# A nanobody against an OmpR/PhoB-type domain

The target is an OmpR/PhoB-type domain-containing protein from Bacillota, a family known for binding DNA in bacterial gene regulation. The site spans strands near both ends of the chain, neighbouring loops and one face of a helix. The binder is a 122-residue nanobody, numbered sequentially rather than by an antibody scheme. Every structure and binding outcome here is computed, not measured.

Target sequence: MDSNARTASIDGCELKLKNKEFELLLFLLRHPNQVFSREDLYEMIWGLESMGDNITVAVHINRLREKIEKDPSEPEYIQTVWGVGYRLRIV

Starting nanobody: QVQLQESGGGLVQAGGSLRLSCAVSGSTSNIYATGWYRQAPGKQREFVASILTDGTTDYRDSVKGRFTISRDNAKNTVYLQMNSLKPEDTAVYYCNAVELRLGYYFHLTRYWGQGTQVTVSS

A model of the two together, with the target as the first chain:
Amino acid sequence: MDSNARTASIDGCELKLKNKEFELLLFLLRHPNQVFSREDLYEMIWGLESMGDNITVAVHINRLREKIEKDPSEPEYIQTVWGVGYRLRIV
Amino acid sequence: QVQLQESGGGLVQAGGSLRLSCAVSGSTSNIYATGWYRQAPGKQREFVASILTDGTTDYRDSVKGRFTISRDNAKNTVYLQMNSLKPEDTAVYYCNAVELRLGYYFHLTRYWGQGTQVTVSS
């Protein structure tokens, strides 16, 4: 919903990000090139007390890729480090 | 606005070295990262190396150990030292900079130089 969306701009193109999508992207931007497991990202974005699961992180990563990657199936910025987790390389 | 001007490209034999330079000017206070990309004919532009404001570097796997990115803050210049060059390194090399403004919203803007040709003959 628009009331839950935050605005971002990449190269002049406005993007509407849900609150948790924005928080996730911002966290990764503050820790560029660092690899975080799904468990780490869940704790950082949803908190230690949350009862959710790691599927929540994967869904949000996919949604971010749909919004910021030229080709979400071949991501340039939000990279999967297989067996470890995710990292952001945006340069 | 940020302006980027590359120099140092040319023709070199395999095994040789080149140093690319990128002069960065304009409004530089919000630069998040600078780096180098390259583009060979018929291919997509690909990441080569980056350097963050804190000096942290990253490299494309195929150039690790051969290329070194560095920055001279006094000259506002970013360098790419390319050693042990191979014919597959032949490309137009582009300097880029990423400006990031954070707040309630964020704006990320990438600036690109004009490119400099690097040709590695066998």
């Amino acid at each position: 919903m628009d009331s839950n969306a935050r605005t971002a701009s990449i190269d002049g193109c406005e993007l509407k990000l849900k609150n948790k999508e924005f928080e996730l992207l911002l966290f990764l931007l503050r820790h560029p090139n660092q690899v975080f497991s799904r468990e780490d990202l869940y704790e950082m974005i949803w908190g230690l007390e949350s009862m959710g699961d790691n599927i929540t992180v994967a869904v949000h990563i996919n949604r971010l890729r749909e919004k910021i990657e030229k080709d979400p199936s071949e991501p340039e910025y939000i990279q999967t480090v297989w067996g470890v987790g995710y990292r952001l390389r945006i340069v | 606005q940020v302006q980027l001007q590359e120099s140092g490209g040319g023709l070199v034999q395999a095994g040789g070295s080149l140093r690319l330079s990128c002069a960065v000017s304009g409004s530089t206070s919000n630069i998040y990262a600078t780096g180098w990309y390259r583009q060979a004919p018929g291919k997509q532009r690909e990441f080569v190396a980056s350097i963050l404001t804190d000096g942290t570097t990253d490299y494309r796997d195929s150039v690790k150990g051969r290329f070194t990115i560095s920055r001279d803050n006094a000259k506002n210049t970013v360098y790419l030292q390319m050693n042990s060059l191979k014919p597959e390194d032949t490309a137009v090399y582009y300097c880029n900079a990423v400006e990031l403004r954070l707040g309630y919203y964020f704006h990320l803007t990438r600036y690109w130089g004009q490119g400099t040709q690097v040709t590695v003959s066998s």

Initially, the binder's CDR3 loop pairs backbone to backbone with target Ser9 and Asp11, while its Phe106 rests against target Phe22, Leu25 and Leu29. Side chains from CDR1, CDR2 and the framework surround target Val91. Each mutant is compared with the baseline, meaning the best design so far.

## The CDR1 and CDR2 face

Is p.Tyr59Phe, in CDR2, harmful or helpful to the predicted complex? Roughly neutral. Tyrosine has no steady target contact, and phenylalanine only grazes target Arg89, so the hydroxyl seems dispensable. Binder Arg110 gains a hydrogen bond to target Val91's backbone, but the baseline stays.

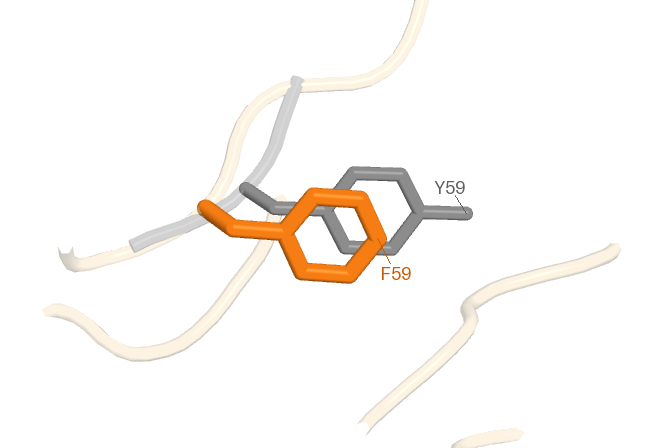
The p.Tyr59Phe swap, with no target residue near enough to draw; close-ups show old side chains gray, new ones orange and target residues blue. The close-ups each come from a single predicted structure, whose polar contacts are dashed; the text follows the consensus of the predictions, so the two can differ.

What does p.Gly35Lys, in CDR1, do to predicted binding? It weakens it sharply. Glycine lightly touches target Val91, whereas the lysine mutant cannot be placed with confidence. A long, charged side chain probably finds no room there.

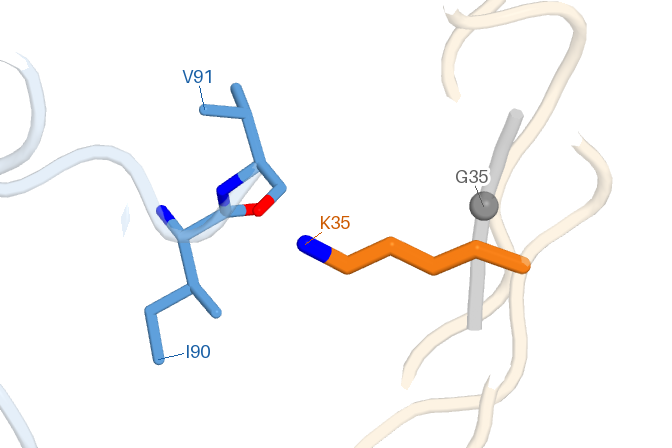
The p.Gly35Lys swap beside target Ile90 and Val91.

Suppose we claim that the CDR2 mutant p.Ser50Tyr and the baseline bind about equally: true or false? False; the mutant is predicted to bind far worse. Serine sits against target Val91, and tyrosine leaves no reliable binding geometry, perhaps because its ring is too large.

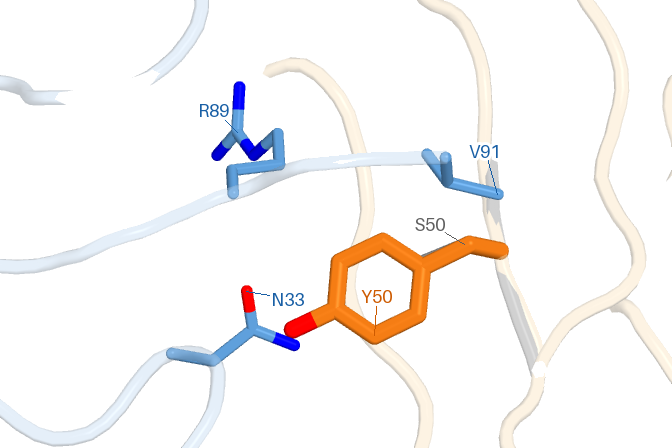
The p.Ser50Tyr swap laid onto the earlier pose, with target Asn33, Arg89 and Val91.

Does p.Gly35Tyr disrupt the modelled association? Yes, severely. Glycine's light contact with target Val91 again gives way to an uncertain complex. Since a charged chain and an aromatic ring fare alike, size is the likely problem, and the starting design remains the baseline.

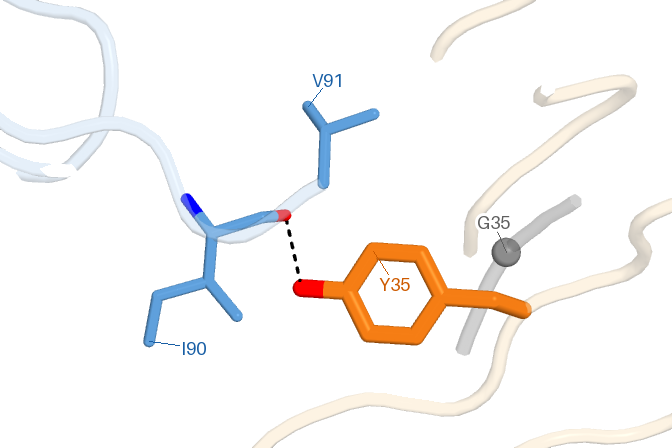
The p.Gly35Tyr swap beside target Ile90 and Val91.

## The CDR3 loop

Is p.Glu99Asp a stronger predicted binder than the baseline? Yes, stronger. Neither acid steadily touches the target, so any effect is presumably indirect, perhaps through loop shape. Binder Leu102 gains contact with target Leu29 and Arg30, and binder Tyr32 shifts its hydrogen bond from target Leu29's backbone to Asn33. Binder Tyr37 and Phe47 lose packing against target Val91 and Arg89, respectively. This mutant becomes the baseline.

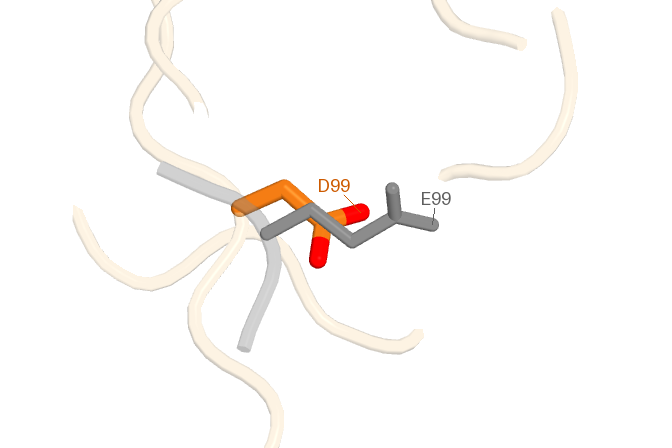
The p.Glu99Asp swap, with no target residue near enough to draw.

Is the mutant combining p.Leu108Thr and p.Arg110Gly expected to bind worse? Yes, far worse, with no dependable placement. In the baseline, Leu108 pairs with the backbone of target Ser9 and Asp11 and packs against Ile10 and Ile90. Binder Arg110 hydrogen-bonds to target Asp11, Tyr77 and Val91. Losing hydrophobic surface and a long polar side chain could unseat the loop, but we cannot divide the blame.

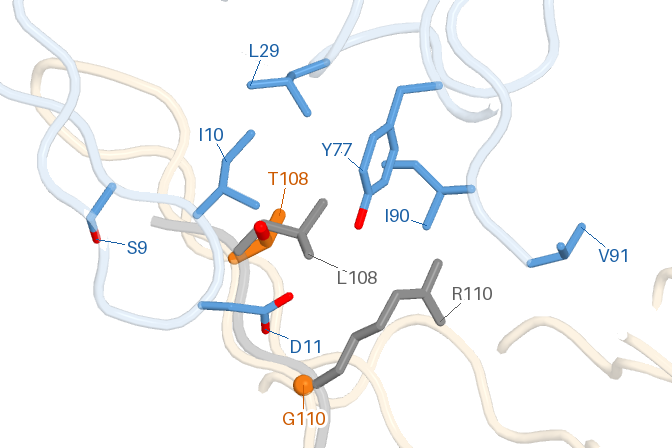
The p.Leu108Thr and p.Arg110Gly swaps laid onto the earlier pose, with target Ile10, Asp11, Tyr77 and neighbours.

Do p.Thr56Gly in CDR2 and p.Phe106Ile in CDR3 together help or harm the predicted complex? They help. Position 56 has no steady contact before or after. Ile106 keeps phenylalanine's packing against target Ala8, Phe22, Leu25 and Leu29, trades Leu17 for Leu26, and adds backbone bonding with Thr7 to that with Ser9. Its beta-branched shape may suit an extended strand, although neither swap is tested alone. Both enter the baseline.

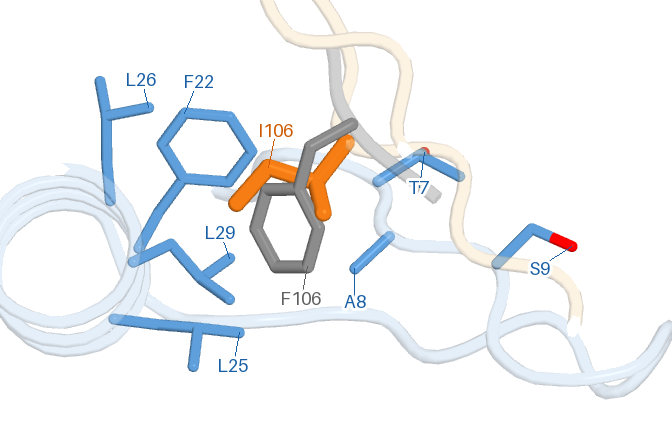
The p.Phe106Ile swap among target Thr7, Ala8, Ser9, Phe22, Leu25, Leu26 and Leu29.

What do p.Leu102Ile and p.Arg110Asp do to modelled binding? They weaken it greatly, leaving the complex poorly defined. Beforehand, Leu102 touches target Leu26, and Arg110 engages target Asp11, Tyr77 and Val91. Aspartate would bring negative charge near target Asp11 and Glu76, so repulsion is plausible, but the altered branching at 102 may also matter.

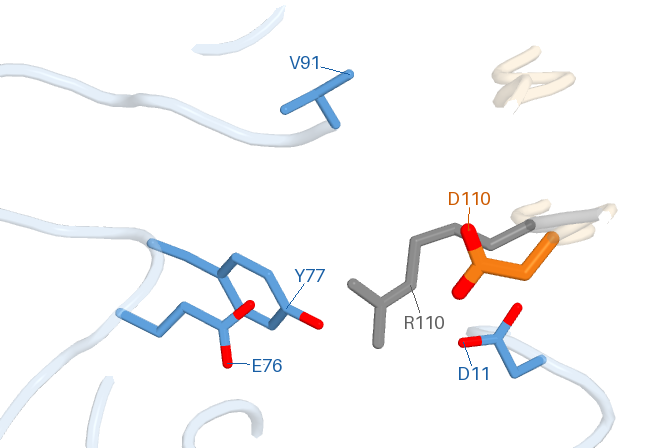
The p.Arg110Asp swap laid onto the earlier pose, with target Asp11, Glu76, Tyr77 and Val91.

Would it be true to say that p.Asn96Trp binds about as well as the baseline? No; it is predicted to bind worse. Asparagine touches target Val91, and tryptophan reaches Ile90 too. However, binder Ser50 loses its packing against target Val91, as does binder Arg110 against Asp11. The large ring may displace its neighbours, and the swap is dropped.

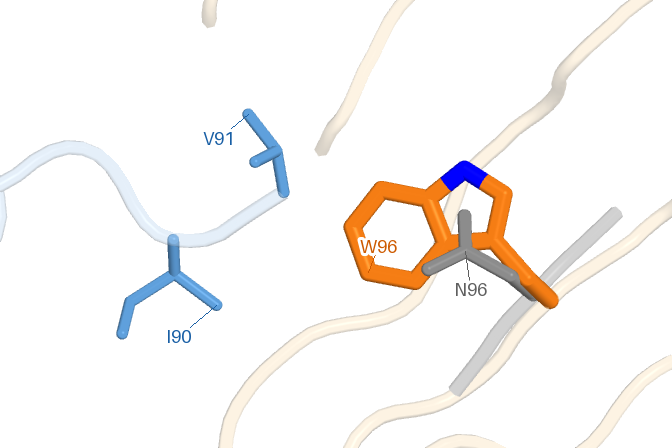
The p.Asn96Trp swap against target Ile90 and Val91.

Does p.Ile106Val disrupt the computed association? No, it is essentially unaffected. Valine retains target Ala8, Phe22 and the Ser9 backbone pairing, but loses the helix leucines and the Thr7 pairing. New contacts, binder Asp58 with target Val91 and binder Leu100 with target Ile90, may compensate. A smaller branched hydrophobe apparently suffices, though the baseline keeps isoleucine.

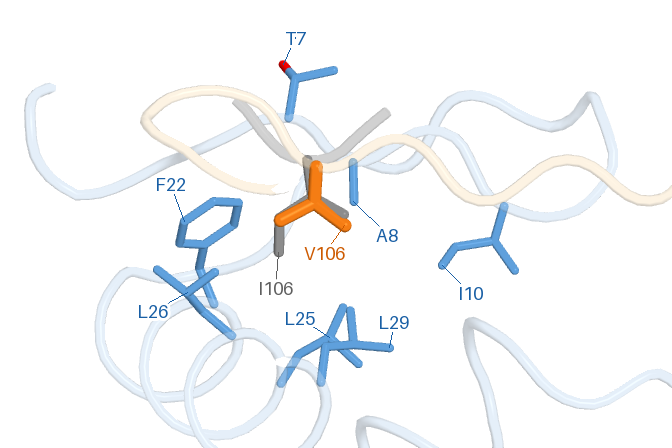
The p.Ile106Val swap among target Thr7, Ala8, Ile10, Phe22 and the helix leucines.

## Around the target's helix end and terminal residues

Is p.Ser50Ile a stronger binder in the prediction? No, equivalent, so serine stays. Both side chains rest against target Val91. Recalling tyrosine here, we can infer that the position accepts moderate bulk but not that large ring.

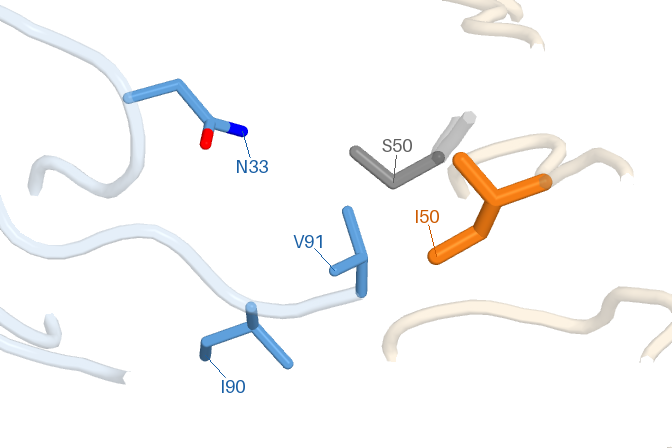
The p.Ser50Ile swap near target Asn33, Ile90 and Val91.

Should we expect the CDR1 mutant p.Tyr32Arg to bind worse? No, better, and it becomes the baseline. Tyrosine hydrogen-bonds to target Leu29's backbone and packs against Leu29, Pro32 and Ile90, while arginine merely brushes Pro32 and Ile90. Binder Ala33 gains target Ile90; binder Arg110 exchanges its hydrogen bond to target Val91 for packing; binder Ser50 loses that valine. These contacts do not readily explain the gain.

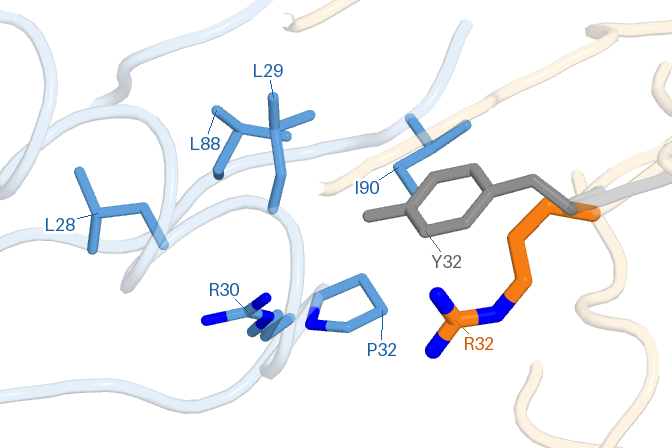
The p.Tyr32Arg swap near target Leu29, Arg30, Pro32 and Ile90.

Is p.Leu108Ile, in CDR3, harmful or helpful in the model? Neither, and leucine stays. Isoleucine preserves backbone pairing with target Ser9 and Asp11 and packing against Ile10 and Tyr77, and adds Leu29. Binder Leu100 gains target Ile90, while binder His107 loses target Ser9. Either hydrophobic isomer seems to fit.

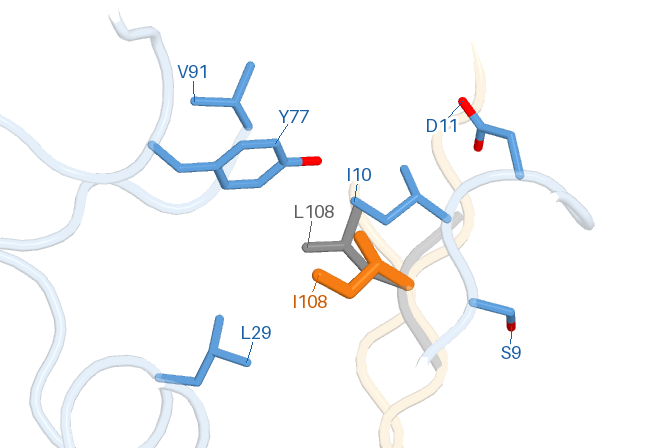
The p.Leu108Ile swap among target Ser9, Ile10, Asp11, Leu29, Tyr77 and Val91.

What does p.Leu52Phe, in CDR2, do to predicted binding? It weakens it, so leucine is kept. Leucine packs against target Pro32, whereas phenylalanine lies against Asn33 instead. Exchanging a nonpolar partner for a polar amide is probably a poor trade.

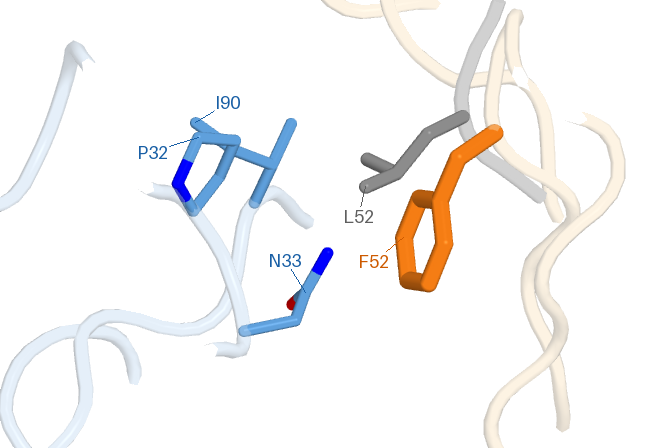
The p.Leu52Phe swap near target Pro32, Asn33 and Ile90.

The mutant with p.Asn96Leu and p.Leu108Thr matches the baseline: true or false? False; its predicted binding is far worse. Leu96 packs against target Val91, which asparagine now only skims. Binder Ser50 and Tyr37 gain contacts with that valine, while Arg110 loses its own. Thr108 keeps the backbone pairing and target Ile10 but loses Tyr77. Threonine may be too small and polar, yet it is never tested alone, and enlarging position 96 also proves costly with tryptophan.

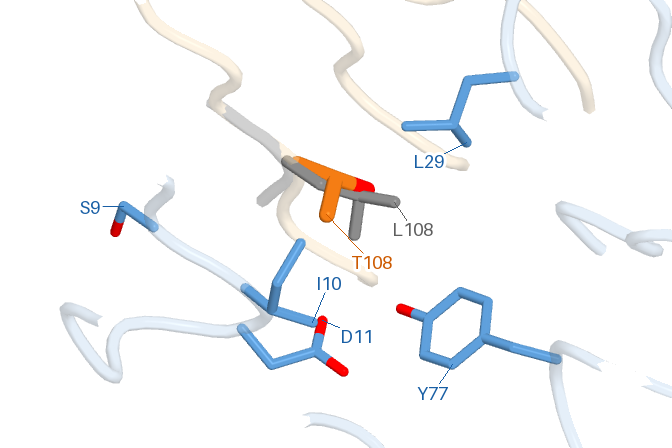
The p.Leu108Thr swap among target Ser9, Ile10, Asp11, Leu29 and Tyr77.

Does p.Asp58Tyr, in CDR2, disrupt the predicted association? No, it holds about steady, and aspartate stays. Salt bridges to target Arg87 and Arg89 give way to a hydrogen bond with Asn33 and packing against Asn33 and Val91. Nearby, binder Ser50 and Arg110 gain contacts with the target, while Ala33, Tyr37 and Leu52 lose some. The new interactions may roughly offset the old.

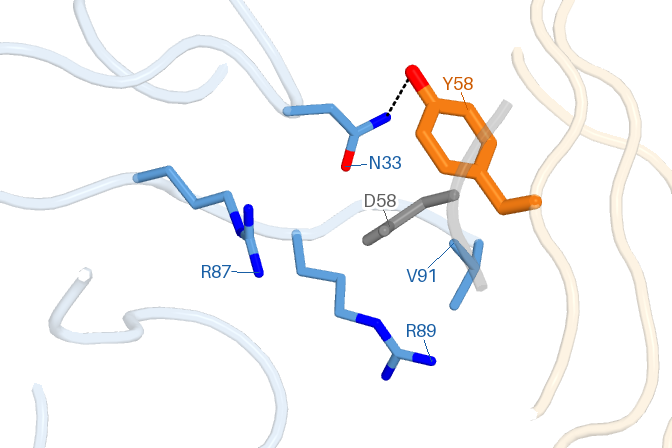
The p.Asp58Tyr swap near target Asn33, Arg87, Arg89 and Val91.

## What this target wants

The best design carries p.Tyr32Arg, p.Thr56Gly, p.Glu99Asp and p.Phe106Ile. It is predicted to bind far better than the start, with a confidently modelled interface.

Final nanobody: QVQLQESGGGLVQAGGSLRLSCAVSGSTSNIRATGWYRQAPGKQREFVASILTDGGTDYRDSVKGRFTISRDNAKNTVYLQMNSLKPEDTAVYYCNAVDLRLGYYIHLTRYWGQGTQVTVSS

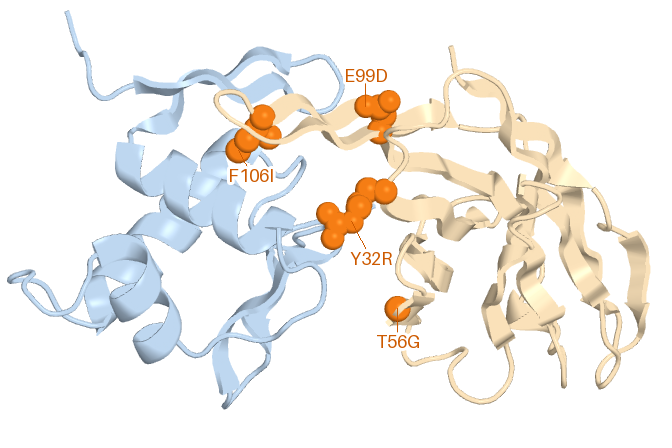
The final complex, target pale blue and binder pale orange, with side chains that differ from the start as orange spheres.

The predictions favor a CDR3 that pairs with the backbone of target Thr7, Ser9 and Asp11. They favor isoleucine or valine at binder 106, facing target Phe22, and leucine or isoleucine at 108, against target Ile10. The best design also keeps Leu102 on the target helix and Arg110 beside target Asp11, Glu76 and Tyr77. Swaps at those two positions fare badly, though only in combinations.

Around target Val91, where binder Tyr37, Phe47 and Val98 pack, the predictions favor glycine at binder 35, serine or isoleucine at 50, and asparagine at 96. Leucine suits 52, against target Pro32, while 58 accepts aspartate or tyrosine. Arg32 and Asp99 are favored for reasons the contacts leave unclear.

They argue against bulky side chains at binder 35, aromatic rings at 50, 52 and 96 and, more tentatively, threonine at 108 or the loss of arginine at 110.